# A nanobody against bacterial dTDP-4-dehydrorhamnose 3,5-epimerase

Our target is a bacterial dTDP-4-dehydrorhamnose 3,5-epimerase.

Target sequence, numbered along the chain: MIDGVLLTPLKRVYHPSGDILHAMKASSPGFHGFGEAYFSLIKKDFIKGWKRHNRLTLNLIVPVGSIRFVICDDRYKENNTPEFLDVIIDKDNYVRLTIPPGVWVCFKGLEETNLLMNIIAEEHDMAESDNIPLEAINFSF

Starting nanobody, also numbered sequentially: QVQLQESGGGLVQPGGSLRLSCAASGSDFSLNSFGWYRQPPGKQREWVATILKDGETLYADSVKGRFAISRDNAKNTVYLQMNDLKPEDTAVYYCNARQGDVESWGQGTQVTVSS

A model of the two together, with the target as the first chain:
Amino acid sequence: MIDGVLLTPLKRVYHPSGDILHAMKASSPGFHGFGEAYFSLIKKDFIKGWKRHNRLTLNLIVPVGSIRFVICDDRYKENNTPEFLDVIIDKDNYVRLTIPPGVWVCFKGLEETNLLMNIIAEEHDMAESDNIPLEAINFSF
Amino acid sequence: QVQLQESGGGLVQPGGSLRLSCAASGSDFSLNSFGWYRQPPGKQREWVATILKDGETLYADSVKGRFAISRDNAKNTVYLQMNDLKPEDTAVYYCNARQGDVESWGQGTQVTVSS
């Protein structure tokens, strides 16, 4: 487990007209206040990333589809030994993924329709995040 | 929408050096990371180097120690210093700008390393 990354189980409550999927409460671990929430779609077999936030903590929820998240922690490298976390989030593993600042993240869509929501404590600011090509980190998908 | 124009390519002997330049315009330079890619003859385009907003650099293993990427935020220009050039470095070199998920590409500059 990468330092500062949380996988928090979320409730999925059966209802005959359609289930209720819990997402975030103010008391939740990983919550740092509300600034913005957005949805991101990803098509099957496409990969987005790598992205690093330098200030913001991410809280990611997957209400639809199946998404593989790969996290690369190179914060404590003495040389070239990054740590990796590789997790699939979907209806069978319904959790909120909390990602601290300073680590690289990518994600891959596994079903035909895949939707995540990200909740962050400040409004989006491109100046605090970085993107690098997938090849820049050595990881086999 | 960043506009990118590469320059500095040419013909050089093995062991030689070249410096490529990439002039950027049309958006806030400071909000972009930049990279260099190359396409060798008959092969797919491959990543060479990236420079982040704060100046942090990353390199492909094949060029590490020989190539240096840099940026001059005052001149809105990215550079690739290429030293100890080898015939395998022969390619069209493309400048790339990235802001979030949006990429912009230059038209490319030819580098030929040949005796």

Every structure and every verdict on binding here is computed; nobody has measured any of it.

## Trial 1: R98W/G100D

The starting design is our first reference. Both mutations sit in CDR3. R98 lies against the target's N131, on a strand, while G100 only grazes that residue.

With R98W/G100D, the predicted hold of the binder on the target tightens. Both mutations carry forward.

W98 still rests on N131. D100 forms a salt bridge with the target's K51, hydrogen-bonds to H124 and sits against M126. Its neighbor D101 now pairs with K51 too, and hydrogen-bonds to N131. The likely gain is negative charge meeting a lysine, though the two mutations aren't separated.

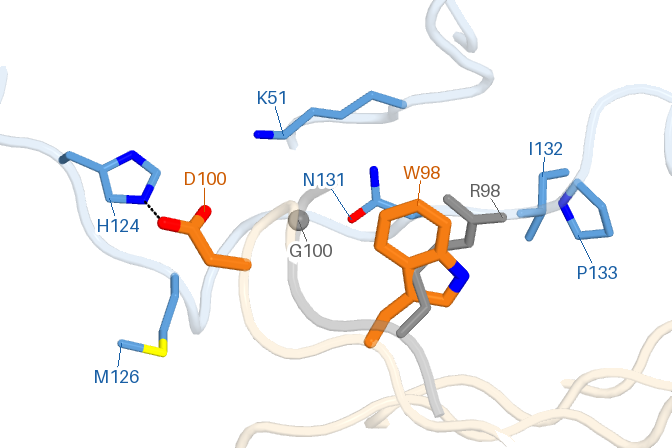
Close-up of R98W/G100D, with old side chains gray, new ones orange, and target residues including K51, H124, M126 and N131 blue. Only one of the repeated predictions is pictured each time, with dashes for its possible hydrogen bonds; the text goes by what most predictions agree on, which may be fewer bonds.

## Trial 2: D100N/D101N

Now both CDR3 acids become asparagine. In the reference, D100 and D101 each form a salt bridge with the target's K51. D100 also reaches H124 and M126, and D101 hydrogen-bonds to N131.

Here's what D100N/D101N does to this binder: it lowers the predicted affinity. The reference stays.

N100 keeps its hydrogen bond to H124 and its contact with M126, and N101 hydrogen-bonds to K51. What disappears is the charge. Asparagine is close to aspartate in size but neutral, so the lost salt bridges are the probable cost.

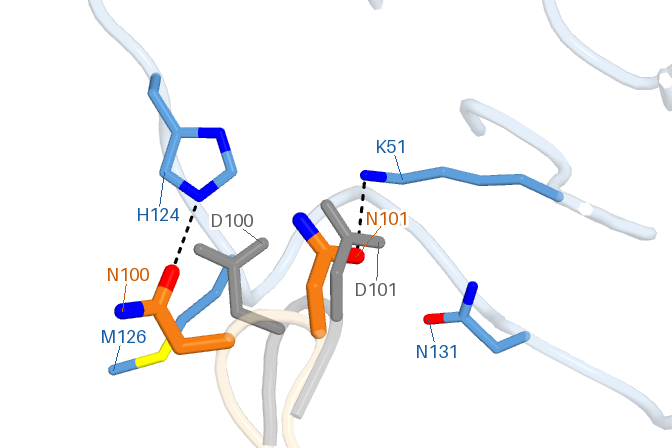
Close-up of D100N/D101N, with the target's K51, H124, M126 and N131.

## Trial 3: L52I/K53N

We move to CDR2. L52 rests against the target's W104 and D130. K53 hydrogen-bonds through its side chain to the backbone of M126 and S129.

Effect on affinity, L52I/K53N: strongly detrimental, by prediction. Neither mutation is kept.

I52 holds its old contacts and adds I132. N53 does little more than brush S129 and D130. Elsewhere, E56 loses a salt bridge with the target's K77, and L58 comes away from I132. Asparagine is shorter than lysine and uncharged, which may explain the lost hydrogen bonds, but the pair is tested together.

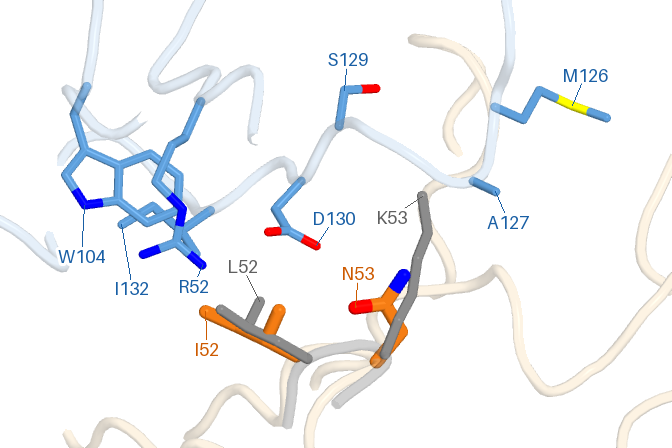
Close-up of L52I/K53N, with target residues including W104, M126, S129, D130 and I132.

## Trial 4: T50G/D101L

T50, in CDR2, lightly touches the target's I132 and P133. D101, in CDR3, has its salt bridge with K51 and its hydrogen bond to N131.

With T50G/D101L, the hold of the binder on the target loosens greatly in the prediction. The reference is unchanged.

Neither G50 nor L101 keeps a steady contact. There are gains nearby: S33 hydrogen-bonds to D130, the K53 backbone does the same, and Y37 reaches P133. They don't make up the difference. Leucine can't pair with a lysine, so the lost charge at 101 is a plausible part of the cost; glycine's share is unknown.

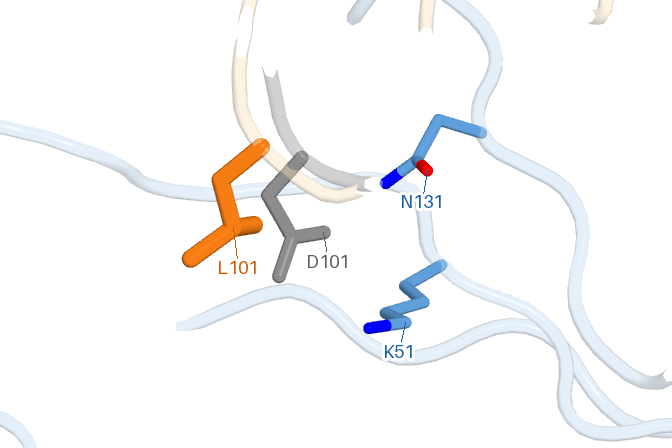
Close-up of D101L, with the target's K51 and N131.

## Trial 5: K53R/L58E

Two CDR2 positions change. K53 hydrogen-bonds to the backbone of the target's M126 and S129, and L58 sits against I132.

Here's what K53R/L58E does to this binder: it lowers the predicted affinity by a wide margin. We keep the reference.

R53 looks busy: it hydrogen-bonds to the backbone of A127 and S129, rests on A127 and forms a salt bridge with D130. E58, though, leaves I132 and only grazes A136. A charged side chain is a poor replacement for leucine beside an isoleucine, so L58E is the likelier culprit, though not an isolated one.

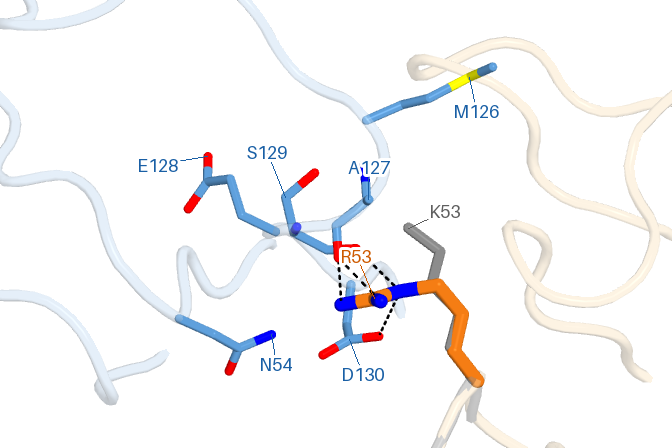
Close-up of K53R, with target residues including M126, A127, S129 and D130.

## Trial 6: L31N/T50S

L31, in CDR1, lies on the target's M126 and A127, two helix residues. T50 lightly touches I132 and P133.

Effect on affinity, L31N/T50S: none expected. The mutations aren't carried forward.

N31 still rests on M126 and A127, and S50 makes the same light contact as threonine did. S33 gains a hydrogen bond to D130, Y37 meets P133, and K53 settles against S129. Both replacements keep the original contacts, which fits the flat result.

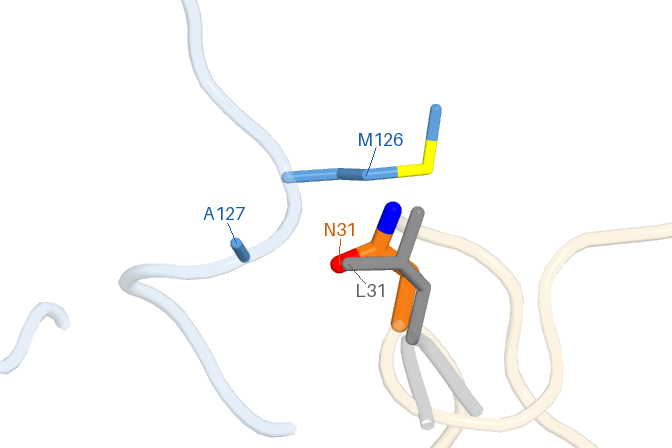
Close-up of L31N, with the target's M126 and A127.

## Trial 7: K53A/W98L

K53 again has its hydrogen bonds to the backbone of M126 and S129. W98 lies against N131.

With K53A/W98L, the predicted hold of the binder on the target loosens, and by a lot. The reference stays put.

L98 still covers N131 and adds I132. S33, T50 and L52 also pick up contacts, while D100 leaves H124. A53 just grazes D130. Alanine's side chain can't hydrogen-bond, so losing lysine's bonds may outweigh the gains, but W98L could contribute.

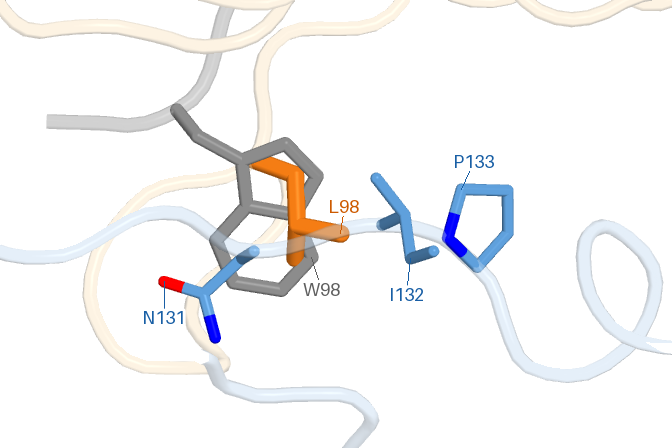
Close-up of W98L, with the target's N131, I132 and P133.

## Trial 8: L58W/Q99H

L58, in CDR2, sits against the target's I132. Q99, in CDR3, sits against M126.

Here's what L58W/Q99H does to this binder: it raises the predicted affinity. Both mutations join the reference.

W58 covers much more ground, touching W104, I132, A136 and I137. H99 stays on M126, and D100 loses its contact with H124. A large aromatic ring suits this mostly apolar patch, which is the likely reason, although H99 may also help.

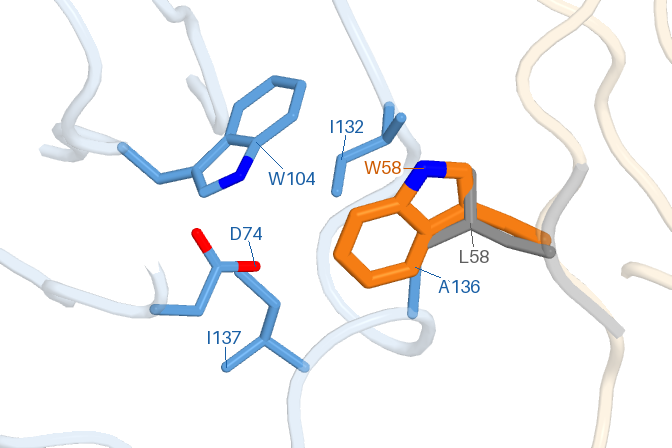
Close-up of L58W, with target residues including W104, I132, A136 and I137.

## Trial 9: K53P/H99N

K53 hydrogen-bonds to the backbone of M126 and S129, and the newly installed H99 rests on M126.

Effect on affinity, K53P/H99N: detrimental, the model expects. Neither mutation is kept.

P53 only skims D130, and N99 only skims M126. L31 also comes off M126, and D101 loses its salt bridge with K51. Proline's side chain has nothing to hydrogen-bond with, a likely part of the loss.

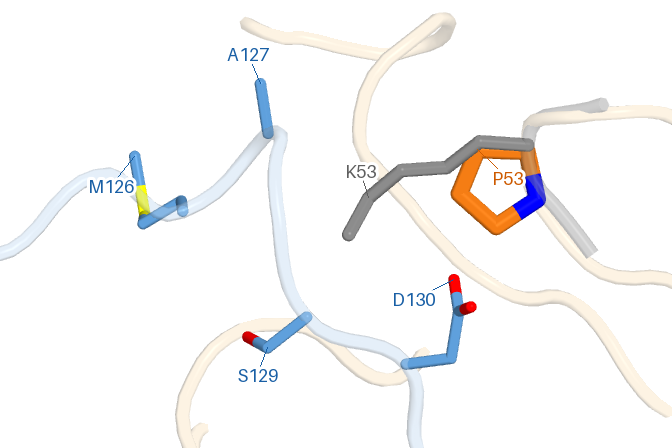
Close-up of K53P, with the target's M126, A127, S129 and D130.

## Trial 10: L52V/K53R

L52 now touches D130 alone, and K53 keeps its two backbone hydrogen bonds.

With L52V/K53R, the hold of the binder on the target is predicted to loosen. The reference remains.

V52 stays on D130. R53 hydrogen-bonds to the backbone of A127 and S129, rests on A127 and pairs with D130. E56 ends up near the target's D74, which carries the same charge. On paper, arginine's contacts look at least as rich as lysine's, so the contacts don't really explain this result.

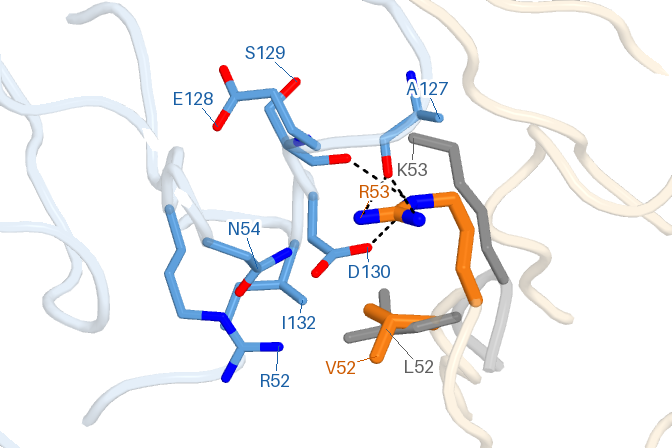
Close-up of L52V/K53R, with target residues including R52, A127, S129, D130 and I132.

## Trial 11: E56G/W98Q

E56, in CDR2, forms a salt bridge with the target's R52. W98 lies against N131.

Here's what E56G/W98Q does to this binder: it sharply lowers the predicted affinity. Nothing carries forward.

G56 makes no steady contact. Q98 remains on N131, while L31 comes away from M126. Glycine has no charge to offer R52, so the missing salt bridge is a reasonable suspect, with W98Q still in the frame.

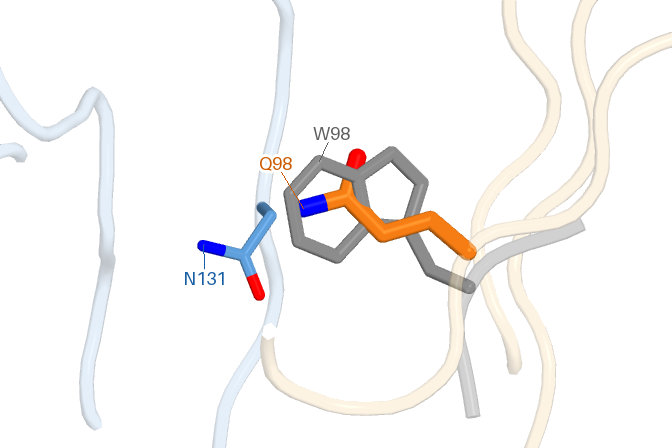
Close-up of W98Q, with the target's N131.

## Trial 12: D28L/N32Y/L52I/W98R

Four mutations arrive together. D28 and N32, in CDR1, have no steady contact with the target. L52 touches D130, and W98 touches N131.

Effect on affinity, D28L/N32Y/L52I/W98R: beneficial, according to the prediction. All four enter the reference.

L28 and Y32 still don't touch the target, and I52 stays on D130. R98 keeps N131 and hydrogen-bonds to the backbone of G49. S33 hydrogen-bonds to the backbone of N131, and T50 rests on I132 and P133. Meanwhile, D100 loses H124 and M126, and D101 loses K51. Arginine's length and polarity may help it reach G49, but no single mutation can claim the gain.

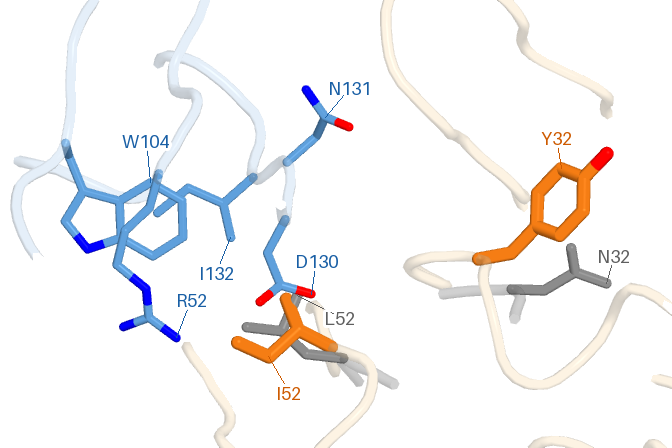
Close-up of N32Y/L52I, with target residues including W104, D130, N131 and I132.

## Trial 13: S33G/W58F

S33, in CDR1, hydrogen-bonds to the backbone of N131. W58 lies against W104, I132 and A136.

With S33G/W58F, the hold of the binder on the target is unchanged, as far as the prediction can tell. The reference stays as it is.

G33 touches nothing steadily. F58 keeps I132 and A136 but gives up W104. D100 gains a hydrogen bond to N131, and T50 leaves I132. Phenylalanine is still a large aromatic, which probably preserves most of what tryptophan does.

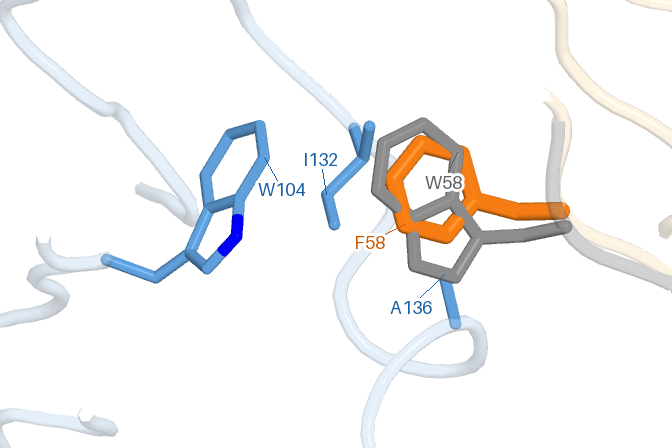
Close-up of W58F, with the target's W104, I132 and A136.

## Trial 14: S33G/D100S

S33 returns to glycine, again giving up its hydrogen bond to N131. D100 has a salt bridge with K51 and a hydrogen bond from its own backbone to N131.

Here's what S33G/D100S does to this binder: it leaves the predicted affinity about where it was. The reference holds.

S100 still hydrogen-bonds to K51, and its backbone still bonds to N131. H99 gains a hydrogen bond to the backbone of M126. R98 loses G49, D101 loses a salt bridge with K48, and T50 leaves I132. Serine is polar, so its remaining link to K51 may soften the loss of charge.

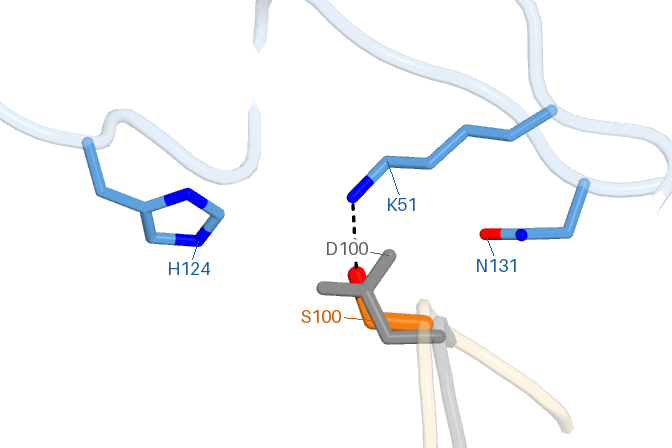
Close-up of D100S, with the target's K51, H124 and N131.

## Trial 15: K53S/H99Q

K53 now does more: it hydrogen-bonds to the backbone of M126 and S129, rests on A127 and forms a salt bridge with D130. H99 sits on M126.

Effect on affinity, K53S/H99Q: detrimental, again by prediction. The reference is kept.

S53 hydrogen-bonds to D130 through both backbone and side chain, and Q99 stays on M126. D54 pairs with R52, and D100 regains H124, but R98 loses G49 and D101 loses K48. Serine is too short and neutral to replace lysine's charged reach, which likely contributes.

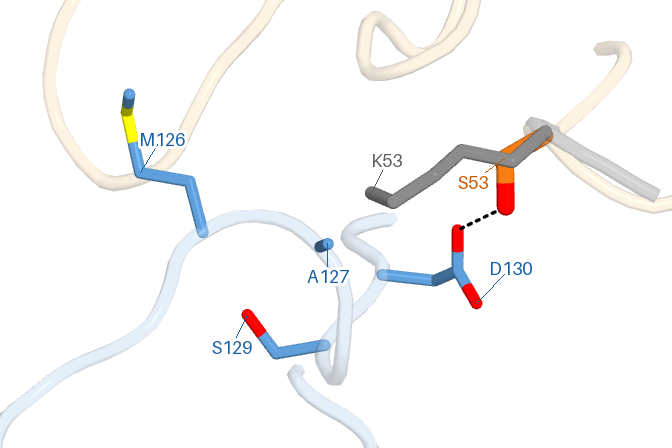
Close-up of K53S, with the target's M126, A127, S129 and D130.

## The overall best

The best design is the reference from trial 12, predicted to bind far better than the start. It differs by D28L, N32Y, L52I, L58W, Q99H and G100D; position 98 is back to its original arginine.

Best nanobody sequence: QVQLQESGGGLVQPGGSLRLSCAASGSLFSLYSFGWYRQPPGKQREWVATIIKDGETWYADSVKGRFAISRDNAKNTVYLQMNDLKPEDTAVYYCNARHDDVESWGQGTQVTVSS

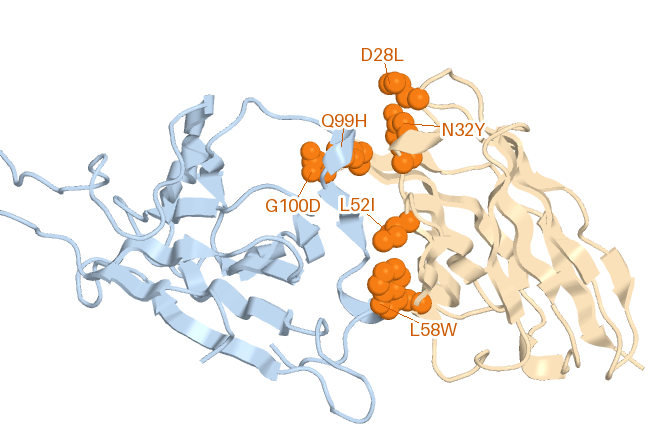
The whole final complex, with the target pale blue, the binder pale orange, and the side chains that differ from the start shown as orange spheres.

## What this target wants from a binder

The predictions favor lysine at 53, near the target's M126, S129 and D130. Every replacement tried loses, even arginine, though always alongside another mutation.

At 58, they favor a large aromatic against W104, I132 and A136. Tryptophan arrives with a gain, phenylalanine holds level, and glutamate comes with a large loss.

In CDR3, they favor acids facing K48 and K51. Position 100 looks tolerant, since serine holds level there. At 101, asparagine and leucine both appear in losing pairs, so aspartate is the safer choice. Histidine at 99 is favored beside M126, less firmly, because its tests are all paired.

Keep E56 opposite R52; its only replacement, glycine, comes with a large loss. Position 98 is less clear: tryptophan and arginine both appear in winning sets, while leucine and glutamine appear in losing ones. Isoleucine at 52 is acceptable in the best design, but its own effect is unknown.

Positions 31 and 33 seem forgiving, as does serine at 50. Above all, the predictions advise against putting a charge at 58 or giving up the lysine at 53.